# Fitting a minibinder to a DNA invertase

How do you cover an oily patch of protein when charged and polar groups are scattered through it? This site on a bacterial DNA invertase mixes leucine, isoleucine and phenylalanine with aspartate, arginine and threonine. Burying hydrocarbon generally pays, while burying a polar group costs energy unless it finds a new partner.

The target sequence: MLVGYARVSSVGQKLDVQLEKLNGCEKIFQEKKSGTTDQRPALQECINFVREGDTLVVTKLDRLARSTLHLCKISDMLNNKGVHLKVIDQCIDTSMSTGRLLF

The starting design, a helical minibinder of 90 residues: SMLLHRVRQFQLGMSESFIERRRAAGMSPGDEAEARRRFAELDRELRRASRRARSKASALRIALRFGRKFARVRRAFAGPDDLDDPDYKQ

All structures and outcomes here come from a prediction model rather than from measurement, so real binding may differ. Each mutant is built from and compared with the reference, the best design up to that point. Replacements are always in the binder.

## 1. L64→I

Does it matter where a side chain branches? Binder L64, in helix 3, rests against target L69 and here becomes its isomer, isoleucine.

The mutant ranks lower, so leucine stays. I64 only grazes target T68 and L69. Both residues are hydrophobic, which points to shape: branching next to the backbone probably makes a poorer fit against L69.

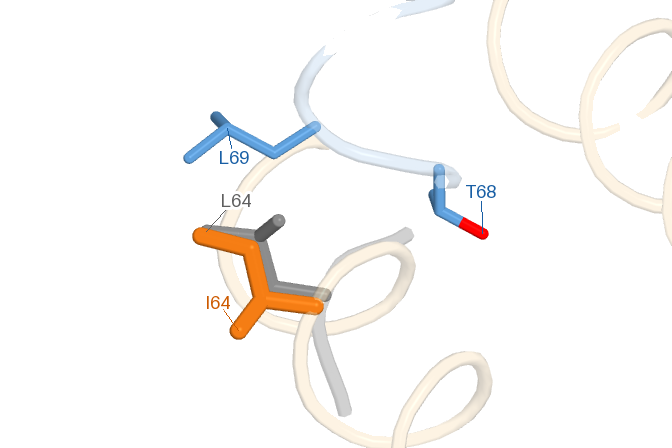
L64→I beside target T68 and L69, with the old side chain gray, the new one orange and target residues blue. Each close-up shows one of several predicted models, with close polar atoms joined by dashes; the text counts only contacts that most of the models share.

## 2. R6→N and K56→G

What happens when two positive charges go? Binder R6, in helix 1, hydrogen-bonds to target S75, while K56, in helix 3, forms a salt bridge with target D76.

The ranking hardly moves, and the reference stands. N6 lightly brushes target L61, L71, I92, L101 and F103, and G56 has no lasting contact. Neither original interaction seems essential, although opposing effects could be cancelling.

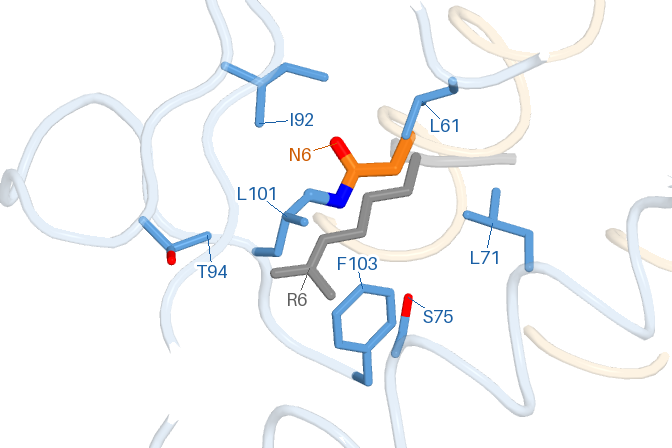
R6→N among target L61, L71, S75, I92, L101 and F103.

## 3. F10→L and Q90→N

How do two smaller side chains fare? Binder F10, in helix 1, nestles among target L61, D62, A65, S67 and L71. The binder's last residue, Q90, skims target S67 and T68.

The pair is computed to be roughly neutral and is not kept. L10 holds the ring's contacts except for target S67, N90 skims the same residues as before, and binder H5 gains contact with target I92. A smaller hydrophobic residue can apparently do much of the ring's work.

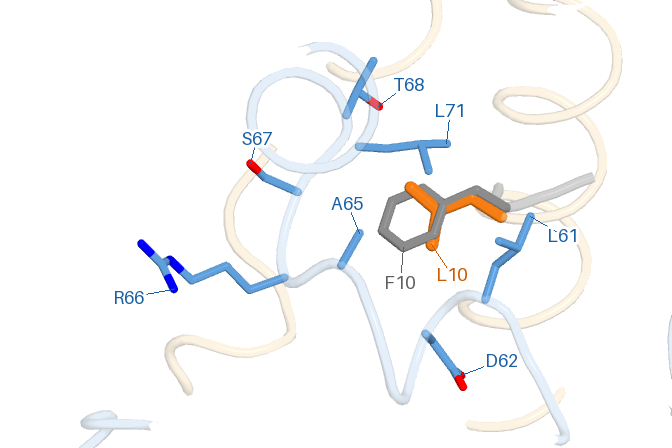
F10→L surrounded by target L61, D62, A65, S67 and L71.

## 4. S17→H and A63→L

And two larger ones? Binder S17, in helix 1, hydrogen-bonds to target D62, and A63, in helix 3, is in faint contact with target T68 and C72.

This combination is computed to be unfavorable and is dropped. H17 leans on target R63 and hydrogen-bonds to it, while L63 just reaches target T68. The binder shifts, giving up helix 1 contacts with target C72, S75 and Q90 and gaining others at I92, L102 and F103. Added bulk may drive that move, but either replacement could be responsible.

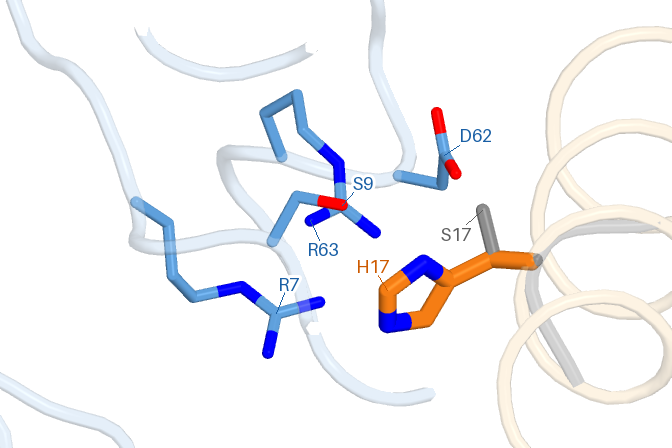
S17→H near target R7, S9, D62 and R63, with the old binder overlaid on the new pose.

## 5. M27→L and L83→P

What about the loops? Neither binder M27 nor L83 makes a persistent contact with the target.

The mutant ranks higher and becomes the reference, carrying both replacements forward. The new residues also stay off the target, but contacts change elsewhere. Binder P86 meets target R66, binder R6 meets target L85, and binder D87 swaps a salt bridge with target R7 for a hydrogen bond to the backbone of target T68. Proline restricts the backbone and might help position the tail, though its effect cannot be separated from that of L27.

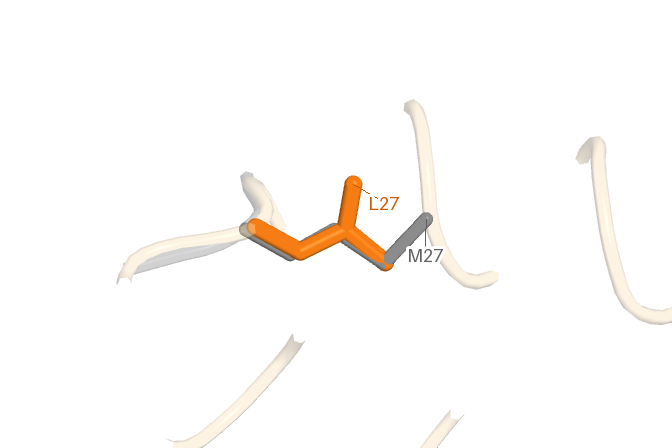
M27→L, with the old binder overlaid on the new pose and no target residue near enough to draw.

## 6. S17→K and Q90→H

What does a positive charge do beside target D62? Binder S17 now only grazes that aspartate, while binder Q90 hydrogen-bonds to the backbone of target L69.

The result is about level with the reference, which is retained. K17 forms a salt bridge with target D62 but also approaches the positive target residues R7 and R63, so repulsion may offset the attraction. H90 keeps only a light touch on target L69.

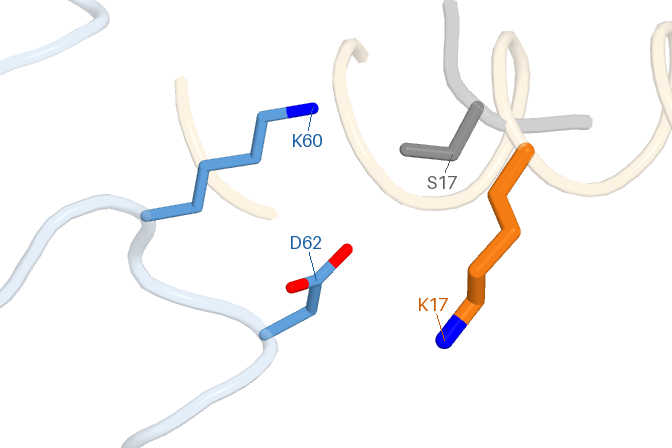
S17→K next to target K60 and D62.

## 7. V7→Y and L12→N

How does helix 1 respond to a new ring and a new amide? Binder V7 sits against target T68, and L12 has no regular partner on the target.

The mutant ranks far lower and is discarded. The model cannot place it with confidence, so there are no new contacts to interpret. Tyrosine may be too large for valine's space, or asparagine may weaken the helix, but both are guesses.

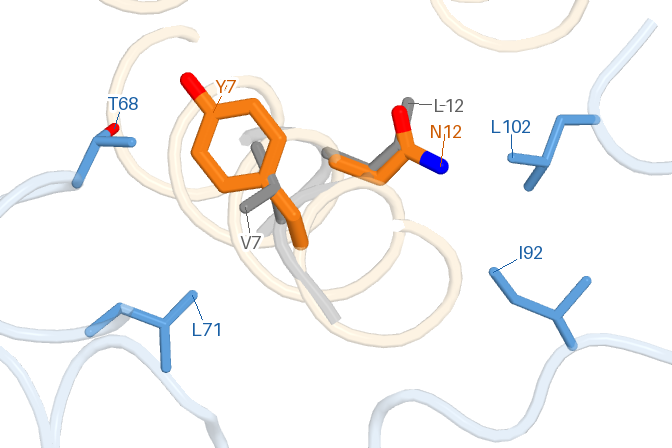
V7→Y and L12→N overlaid on the earlier design's pose, with target T68, L71, I92 and L102.

## 8. H5→Y

Does exchanging one ring for another make a difference? Binder H5, early in helix 1, has no stable target contact in the reference.

Tyrosine is computed to be favorable and joins the reference. Y5 lies against target I92 and hydrogen-bonds to its backbone. Binder R8 also reaches I92, while binder R6 loses its bond to target S75, meets target L61 and bonds to the backbone of target L85. The gain may owe as much to this local resettling as to the ring's own contacts.

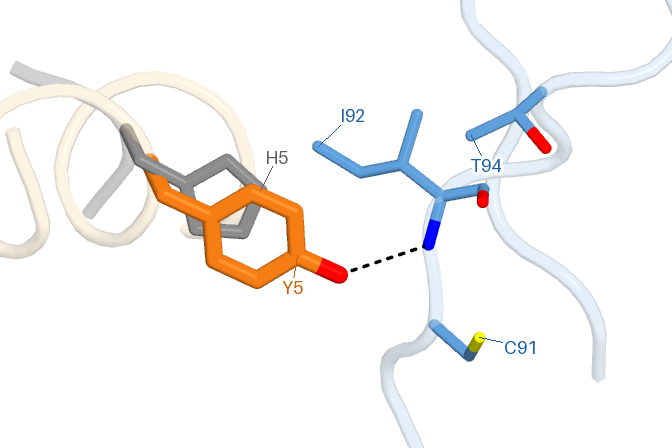
H5→Y alongside target C91, I92 and T94.

## 9. L64→D

What if position 64 carries a charge? Binder L64 still lies against target L69, one leucine on another.

The replacement is computed to be strongly unfavorable and is rejected. D64 remains against target L69, but the binder shifts. Its R6 leaves target L61 and L85 for S75, and its S17 bonds to target D62 again. The likely cost is stripping water from a carboxylate beside a leucine side chain that offers no polar partner.

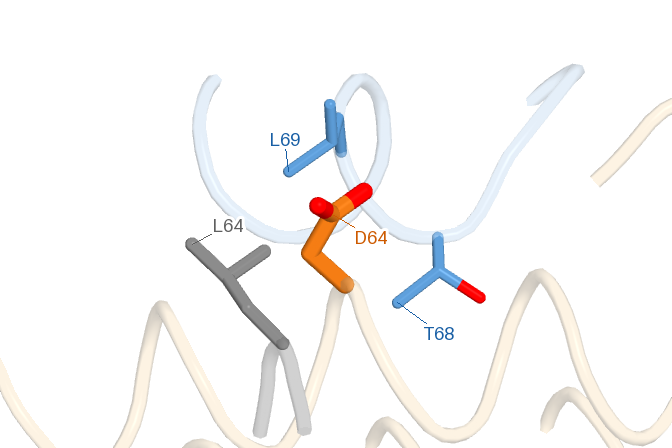
L64→D beside target T68 and L69.

## 10. K56→H

How much is a salt bridge worth? This time binder K56, which pairs with target D76, is replaced alone.

There is no clear change in rank, and lysine stays. H56 scarcely reaches D76, and binder R44 loses contact with target S97. Surface salt bridges often contribute little because water competes for both charges, which would also fit the earlier glycine mutant.

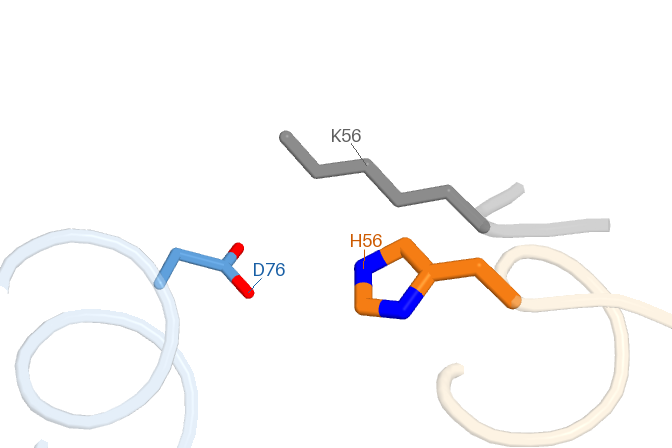
K56→H opposite target D76.

## 11. P86→E

How does an acid behave next to a target arginine? Binder P86, in the tail, rests on target R66 and S67.

Glutamate ranks lower, so proline remains. E86 touches R66 without forming a salt bridge and comes near the like-charged target D38. The pose shifts, with binder R8 and L12 losing target I92, and L12 also losing target L101. Repulsion and a floppier tail are both plausible causes.

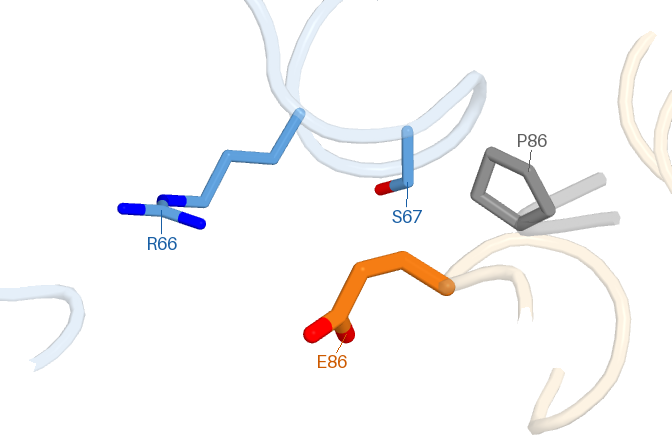
P86→E with target R66 and S67.

## 12. R6→W

What does a large aromatic residue do at position 6? Binder R6 lies against target L61 and L85 and hydrogen-bonds to the L85 backbone.

The computed effect is about neutral, leaving the reference unchanged. W6 spreads over target L71, S75, L85 and T94. However, binder R8 loses target I92, and binder Q9 loses target L61 and its backbone hydrogen bond with target Q90. The gains and losses may simply balance.

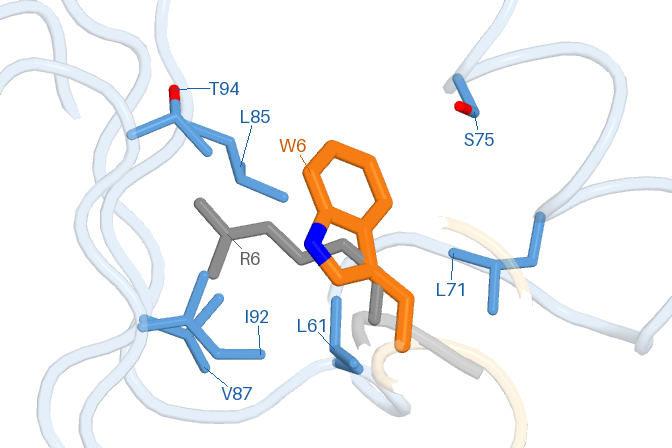
R6→W among target L61, L71, S75, L85 and T94.

## 13. L60→Y

What about a ring on helix 3? Binder L60 sits against target C72.

The mutant roughly ties with the reference and is not adopted. Y60 keeps the contact and adds a hydrogen bond to the backbone of C72. That bond may only repay the cost of taking the hydroxyl away from water.

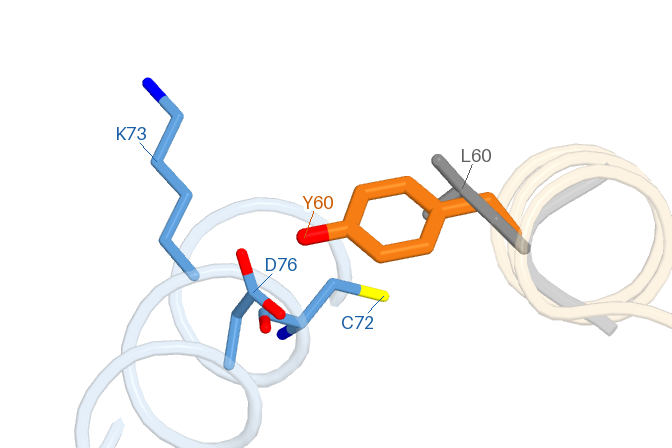
L60→Y near target C72, K73 and D76.

## 14. L12→S

Does polarity matter at position 12? In the current reference, binder L12 touches target I92 and L101.

Serine ranks much the same, and leucine is retained. S12 only brushes target Q90. Elsewhere, binder S17 bonds to target D62 and binder R47 pairs with target D93, while contacts from binder R44 to target S97 and binder P86 to target S67 disappear. The leucine's packing seems dispensable, or else the new polar contacts compensate.

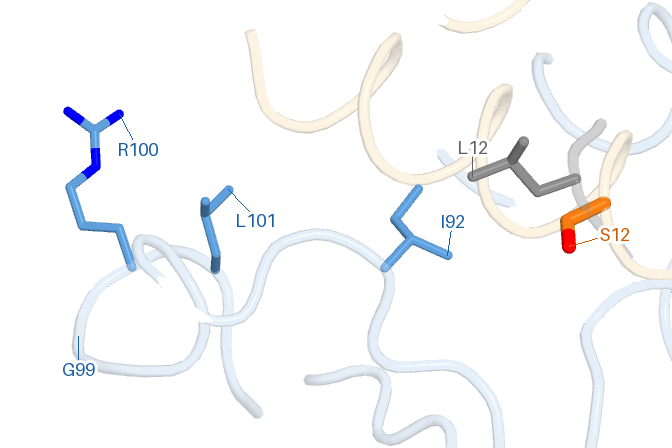
L12→S with target I92, G99, R100 and L101.

## 15. R6→L

How does a medium-sized hydrocarbon compare with arginine? Binder R6 still contacts target L61 and L85, with a hydrogen bond to the L85 backbone.

Leucine ranks higher, making this the new reference. L6 fits against target L85 and I92, although binder R8 and Q9 lose the same contacts as with tryptophan. Leucine probably suits this oily spot because it avoids arginine's charge, packs more firmly than asparagine and needs less room than tryptophan.

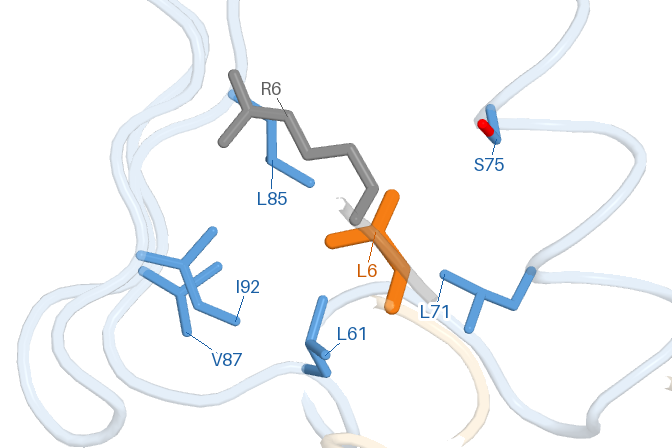
R6→L among target L61, L71, S75, L85, V87 and I92.

## 16. M2→R and Y5→D

What happens when the start of helix 1 gains two charges? Binder M2 lies on target T94 and L101, and Y5 on target I92 and F103.

The pair is computed to make little difference and is not carried forward. Neither new residue holds a contact with the target, while binder Q9 picks up target F103. The contacts do not explain why losing this packing costs so little.

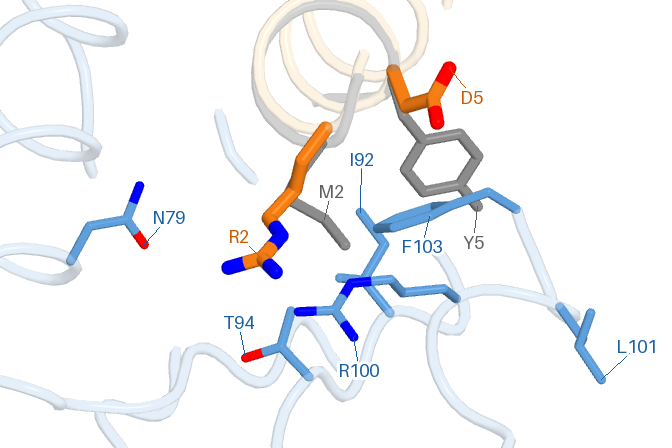
M2→R and Y5→D with target N79, I92, T94, R100, L101 and F103.

## The final design and what the target wants

The best design is mutant 15, which carries H5→Y, R6→L, M27→L and L83→P. It ranks far higher than the start, and its interface is predicted with confidence.

Its sequence: SMLLYLVRQFQLGMSESFIERRRAAGLSPGDEAEARRRFAELDRELRRASRRARSKASALRIALRFGRKFARVRRAFAGPDDPDDPDYKQ

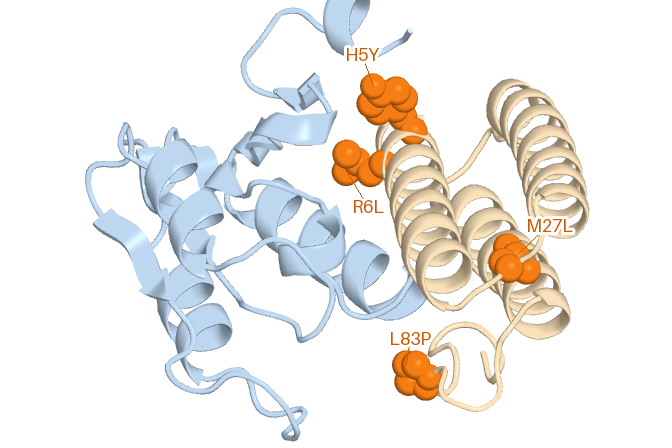
The final complex, with the target pale blue, the binder pale orange and side chains that differ from the start as orange spheres.

Helix 1 carries most of the modelled interface. The predictions favor leucine at binder position 6, against target L85 and I92. They prefer tyrosine to histidine at position 5, though tyrosine appears replaceable once L6 is present. Binder F10 fills the area around target L61, A65 and L71, where leucine also seems tolerated. Binder L3 covers target C72, while V7 and the hydrogen-bonding Q11 meet target T68.

On helix 3, the predictions favor leucine at position 64, facing target L69, and accept leucine or tyrosine at position 60. In the tail, they favor P86 against target R66, with binder D87 bonded to target T68, an arrangement that appeared with the loop pair L27 and P83. Salt bridges from binder positions 17 and 56 bring no clear predicted benefit.

The choices to avoid, by these predictions, are isoleucine and especially aspartate at position 64, glutamate at 86, and two pairs whose members were never tried alone: S17→H with A63→L, and V7→Y with L12→N.